# Mutating a minibinder against a Deinococcus universal stress protein

The target is a universal stress protein from Deinococcus.

Target sequence: MTHLEPSTPRSGFARIAVGIDFSPSSQHALDVARTRFPGADIRLLHVTDARVTATPDLMGGMTPSLPDSGLLQAMEHADAGRLNELLMDNEDAELLIGDPVTGLLDASQRWAADLLVVGTHAKGPLEHFFLGSTAEKLVARSPIPVLTVRLGR

Starting binder sequence: EFPLFIDPDDPDILVVGPRRGASPELRRLFVKFFNRINEELMREKPKSEEEYLAILRRVNEEFLKEVEEVLRREAQ

All structures and binding effects described here come from computation, and none has been measured at the bench.

## Candidate 1: F2A, D10N, L14A, F34R

In the starting binder, D10 forms salt bridges with target R10 and R36, L14 pairs its backbone with target T148, and F34, on the first helix, rests against target L131. F2 has no lasting contact.

Predicted affinity falls, so the start remains the working design. The variant cannot be placed reliably. Losing the charge at 10 or pushing arginine into a largely hydrophobic patch could each be responsible.

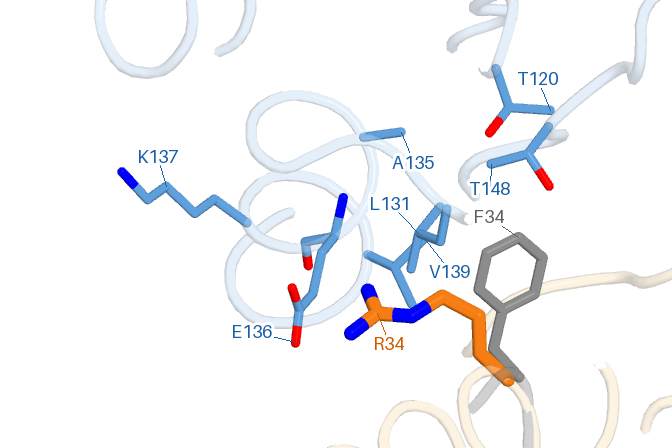
F34R overlaid on the earlier pose near target L131, E136 and V139, with the old side chain gray, the new one orange and target residues blue. In every panel, a dashed line is a polar contact in that particular model; a bond that most other predictions lack is treated as absent in the text.

## Candidate 2: D12T, R20I

Binder loop residue D12 hydrogen-bonds to target H28, leans on target V32 and pairs its backbone with target R150. R20 only grazes target A113, P143 and I144.

The calculation disfavors the pair, and it is dropped. No dependable binding mode emerges; branched, neutral threonine may be a poor substitute for the carboxylate beside target H28.

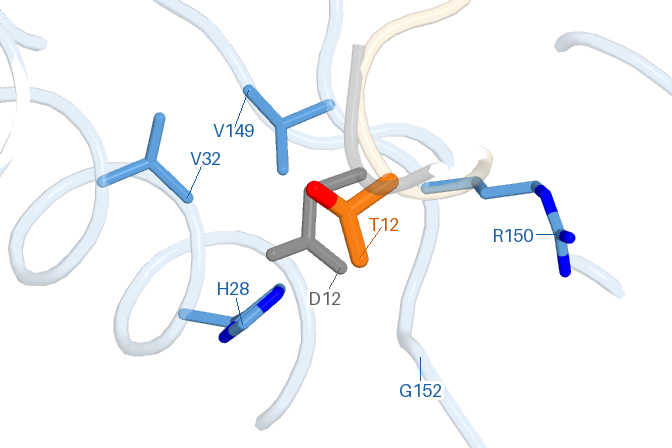
D12T with target H28, V32 and R150.

## Candidate 3: V15G, V16I, K47R

On the binder's strand, V15 hydrogen-bonds through its backbone to target T148, and V16 touches target L147. K47, in a loop, has no steady partner.

This is expected to be a stronger binder and becomes the working design. G15 keeps the backbone bonds, while I16 reaches target F13, L115 and P145 as well as L147. Its extra carbon plausibly fills this hydrophobic patch better, though that effect is not isolated.

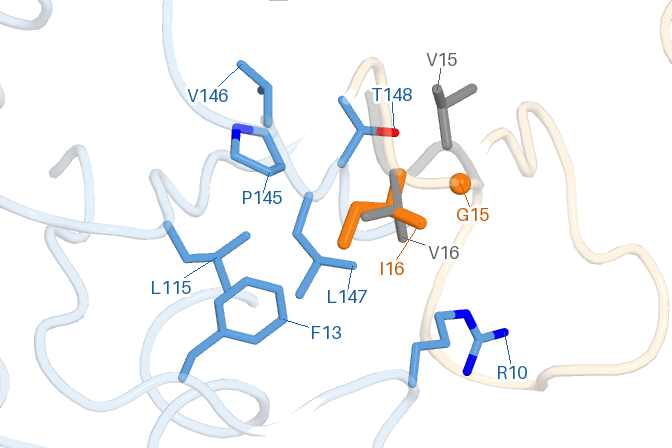
V16I and V15G among target F13, L115, P145, L147 and T148.

## Candidate 4: F34Y, L41G

Both positions lie on the binder's first helix. F34 now contacts target L131, A135, E136 and V139, and L41 meets target F129.

Predicted affinity rises, and both mutations are kept. Y34 stays against target L131 and V139 and adds packing and a hydrogen bond with target T148. The new hydroxyl probably helps offset the contact given up by G41.

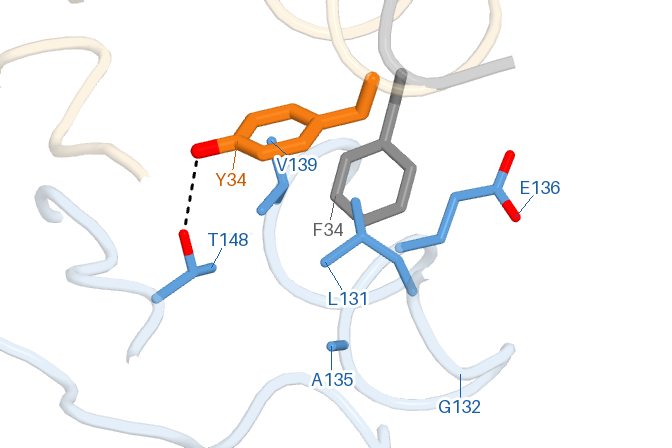
F34Y beside target L131, V139 and T148.

## Candidate 5: P11D, I13R, Y34D

Binder P11 skims target R36, R150 and G152, while its loop neighbor I13 lies against target V32, R36 and L147. Y34 sits on target L131, V139 and T148.

The predicted effect is strongly negative, and nothing is kept. There is no trustworthy pose to inspect, but placing charges at 13 and 34 likely spoils their nonpolar packing.

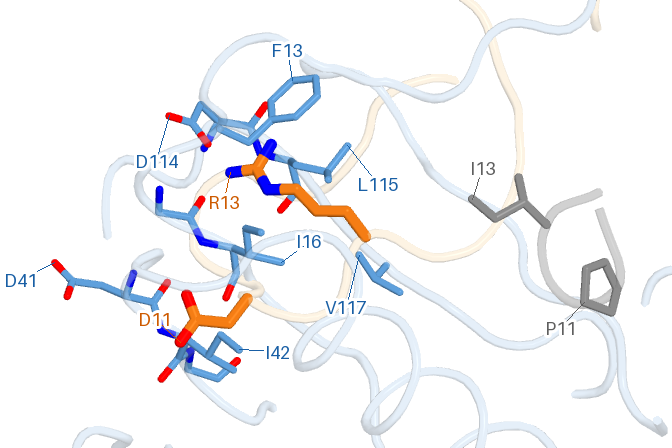
I13R and P11D overlaid on the earlier pose, with target F13, R15, D114 and L115.

## Candidate 6: E1S, P8W, G15T, E49Q

Of these binder residues, only G15 is firmly engaged, through backbone bonds to target T148. P8 and E49 brush target R150, and E1 is free.

Together the mutations are expected to hurt badly and are discarded. The complex is too uncertain to show why. Crowding at 15 is a doubtful explanation, since similarly shaped valine made the same backbone bonds as glycine.

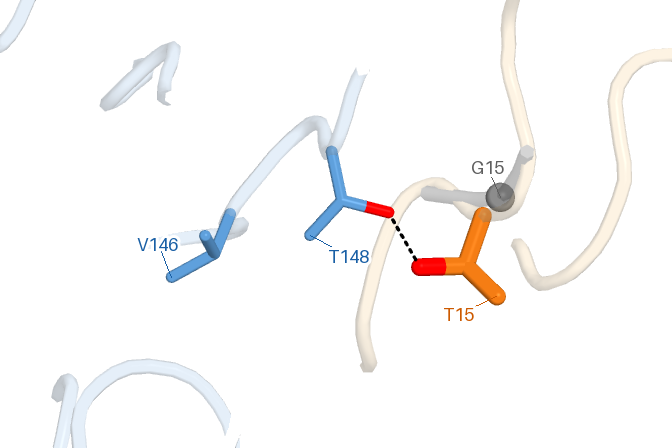
G15T opposite target V146 and T148.

## Candidate 7: D12L, E49D

Binder D12 now has a salt bridge to target R36 alongside its contacts with target H28, V32 and R150. E49, on the second helix, just reaches target R150.

Predicted affinity falls sharply, so the working design stands. The variant finds no convincing placement. Leucine can supply neither the salt bridge nor the side-chain hydrogen bond, and with candidate 2 this suggests that aspartate matters at 12.

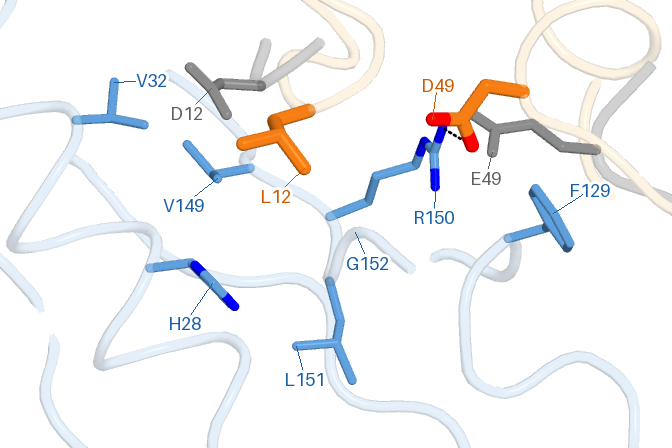
D12L and E49D with target H28, V32, F129 and R150.

## Candidate 8: L4Y, N35R

L4, in the binder's opening loop, has no regular contact, and N35 on the first helix scarcely meets target E136.

The calculation favors this pair, which joins the working design. Y4 settles against target P9 and F13, and the longer R35 forms a salt bridge with target E136. Either added contact could explain the gain.

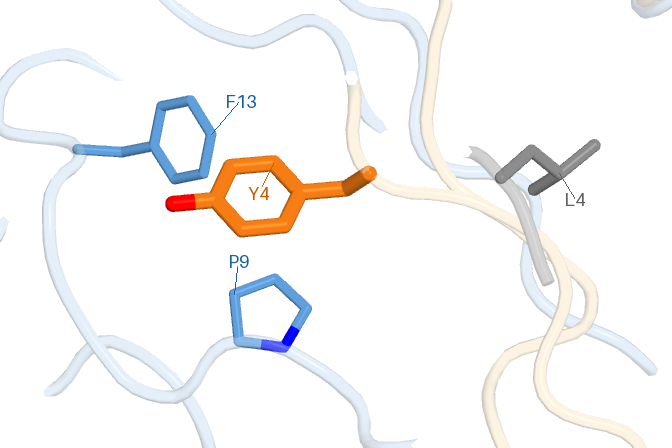
L4Y near target P9 and F13, with the old binder overlaid on the new pose.

## Candidate 9: G17N, R20S, Y34I, R35Y

Binder G17 pairs its backbone with target V146, and R20 lies loosely near target P143 to P145. Y34 hydrogen-bonds to target T148, and R35 pairs with target E136.

This is expected to be a much weaker binder and is set aside. The pose shifts: N17 touches target P145 without the strand bond, I34 hardly reaches target T148, Y35 offers no salt bridge, and S20 is disengaged. Binder D12 also loses its bridge to target R36. The damage is probably cumulative.

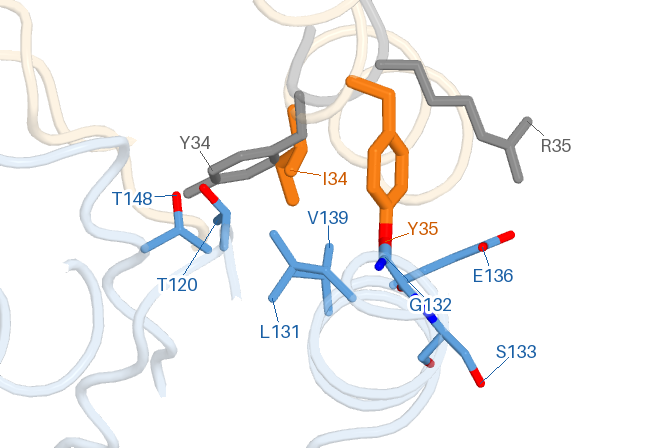
Y34I and R35Y near target L131, E136 and T148, with the old binder overlaid on the new pose.

## Candidate 10: D7M, R20I

Binder loop residue D7 makes a backbone hydrogen bond to target R150, while R20 still only skirts target P145 and its surroundings.

The predicted effect is negative, and neither mutation stays. M7 keeps the bond and adds contacts with target S7, T8 and P9, and I20 meets target P145, although binder F2 and V31 lose some packing. These contacts give no clear explanation; R20I is suspect because candidate 2 also carried it.

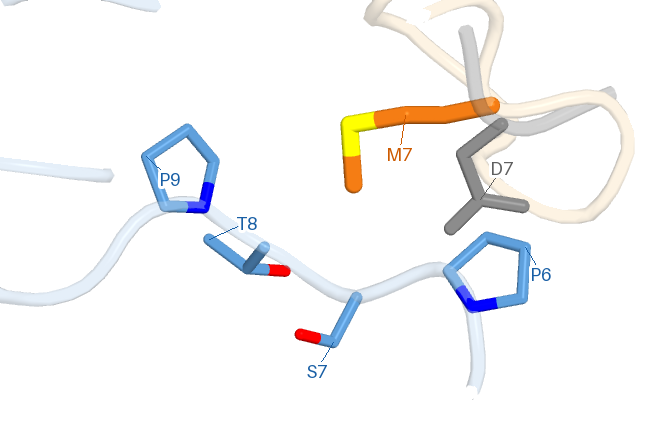
D7M alongside target P6, S7, T8 and P9.

## Candidate 11: Y4L, N38Q

Binder Y4 covers target P9 and F13. N38, on the first helix, contacts target F130 and L131 and hydrogen-bonds to the latter's backbone.

These mutations are expected to hurt and are not retained. Q38 preserves the asparagine's interactions, whereas L4 lets go of the target. That points toward the missing tyrosine ring, though binder F2 and I13 lose contacts too.

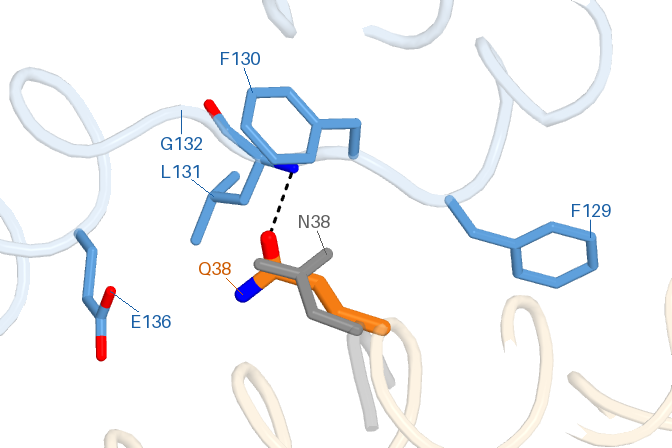
N38Q beside target F129, F130 and L131.

## Candidate 12: P8Y, V31H

Binder P8 makes glancing contact with target R150. V31, on the first helix, nestles among target E136, V139 and A140.

Predicted affinity drops, leaving the working design unchanged. Y8 finds target P6, but H31 retains only target A140, and binder R27 loses its hydrogen bond to the backbone of target V139. The larger, more polar histidine seems to fit this spot less well than valine.

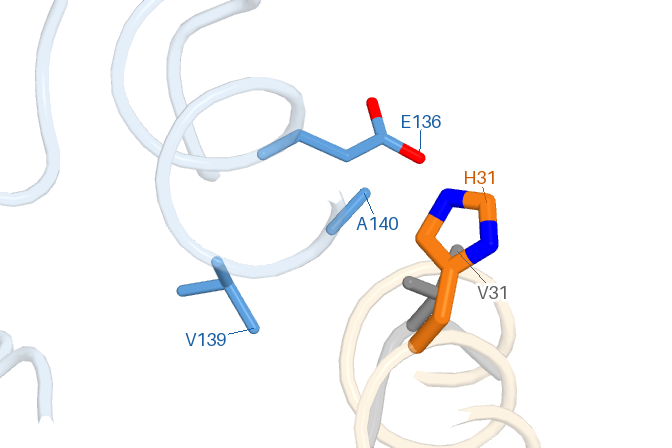
V31H against target E136, V139 and A140.

## Candidate 13: R19Y, Y34Q, L64V

Binder R19 and L64 lightly touch target P145 and L4, respectively. Y34 is seated on target L131, V139 and T148.

The calculation strongly disfavors the set, and it is abandoned. With no reliable pose, Y34Q is the likeliest cause: glutamine can hydrogen-bond but lacks the ring's broad packing face.

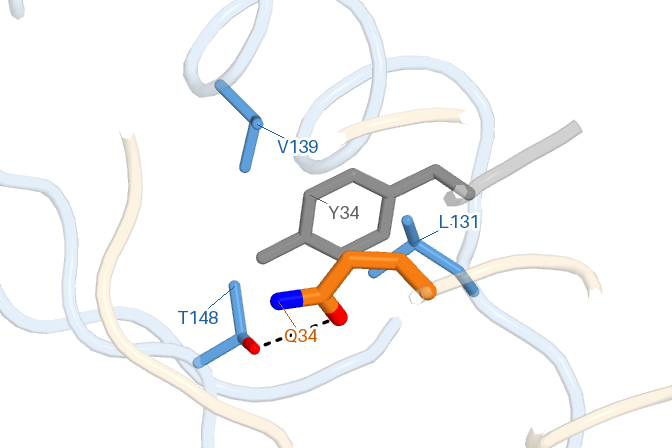
Y34Q with target L131, V139 and T148.

## Candidate 14: F5I, R35K

Binder loop residue F5 rests on target P6, and R35 forms its salt bridge with target E136.

Predicted affinity is essentially unchanged, and the working design stays as it is. K35 maintains the salt bridge, while I5 loses its contact. Apparently either positive side chain serves at 35, and the packing at 5 contributes little.

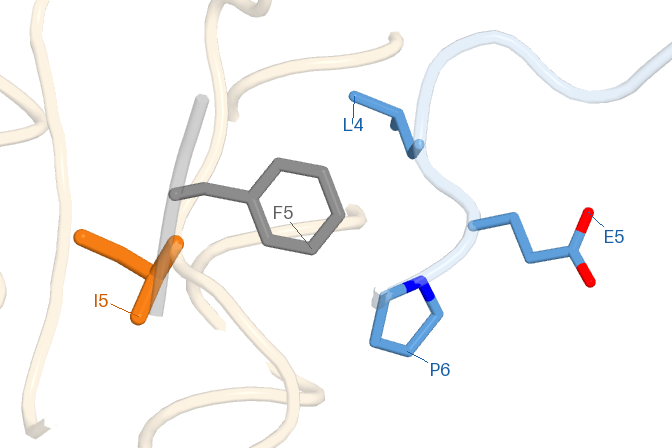
F5I near target L4, E5 and P6.

## Candidate 15: G17A, P18F, G41L

Binder G17 is backbone-paired with target V146, and P18 sits at the fringe of target V139, I144 and P145. G41 has no steady contact.

A large fall in predicted affinity rules the set out. A17 keeps the pairing and touches target V139, F18 remains peripheral, and L41 meets target F130. However, binder R27, V31 and N38 all lose packing, so the added bulk may unseat the first helix.

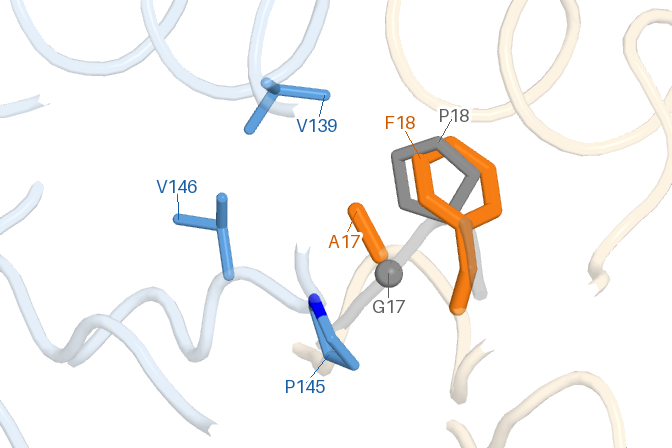
G17A and P18F by target V139, P145 and V146.

## Candidate 16: I37L, Y52F

I37, on the binder's first helix, contacts target L131, and Y52, on the second, contacts target F129.

The predicted effect is positive, and both are carried forward. L37 and F52 now converge on target F130, with F52 also touching target R150. These conservative changes may give that target ring a better-shaped hydrophobic seat.

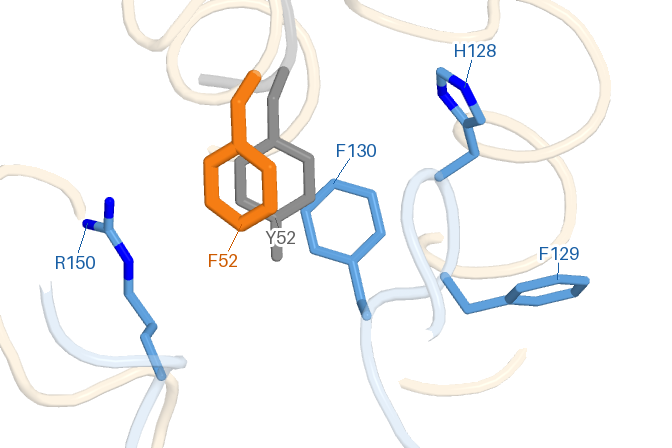
Y52F among target H128, F129, F130 and R150.

## Candidate 17: R19P, L53Q, N60Y, E61A

Binder loop residue R19 grazes target P145. On the second helix, L53 and N60 are marginally in touch with target R150 and P6, respectively, and E61 has no partner.

The mutations are expected to help and enter the working design. None makes a substantial contact itself, but binder P18 now lies on target V139, and Y4 on target F13 and P145. Proline may stiffen the loop after the strand, although the contacts do not identify a cause.

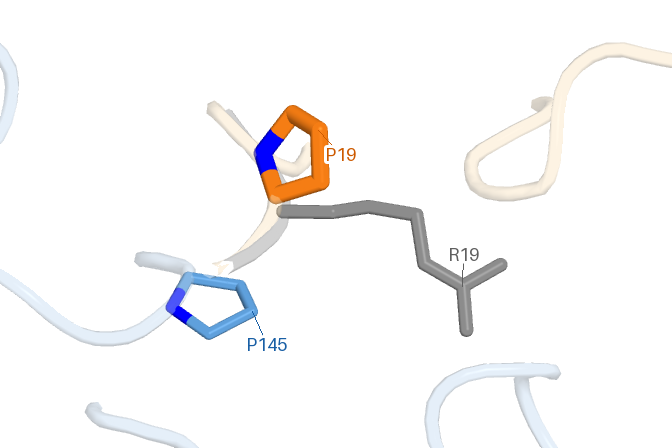
R19P next to target P145.

## The resulting design and what the target wants

Candidate 17 is the best design overall and is expected to be a much stronger binder than the start. It carries L4Y, V15G, V16I, R19P, F34Y, N35R, I37L, L41G, K47R, Y52F, L53Q, N60Y and E61A.

Final binder sequence: EFPYFIDPDDPDILGIGPPRGASPELRRLFVKFYRRLNEEGMREKPRSEEEFQAILRRVYAEFLKEVEEVLRREAQ

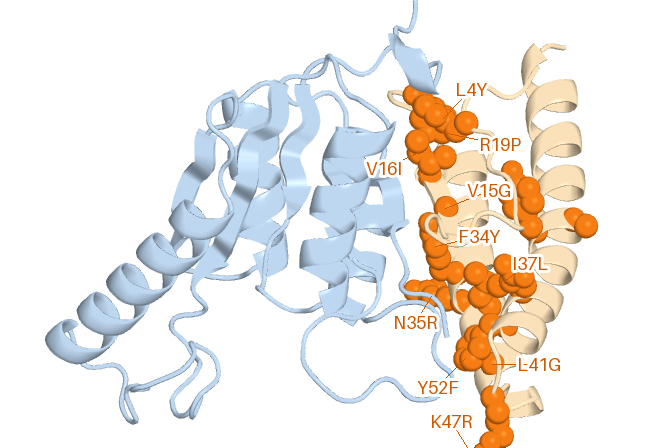
The final complex, with the target pale blue, the binder pale orange and side chains that differ from the start as orange spheres.

The predictions favor a binder strand, residues 14 to 17, paired with target V146 and T148, with glycine at 17. Isoleucine at 16 and tyrosine at 4 cover the hydrophobic patch around target F13. Just before the strand, aspartates at 10 and 12 engage target R36, and the latter also bonds to target H28.

On the binder's helices, the calculation prefers tyrosine at 34, packing on target L131 and V139 while bonding to target T148. It also favors compact valine at 31, a positive charge at 35 facing target E136, and nonpolar side chains at 37 and 52 around target F130.

The changes to avoid are removing the ring at 34 or the aspartate at 12, putting charge into hydrophobic contacts, and adding bulk around 17, 18 and 31. Extra contacts with the target's N-terminal tail do not reliably raise predicted affinity. Because every candidate combines mutations, each of these single-position preferences remains an inference.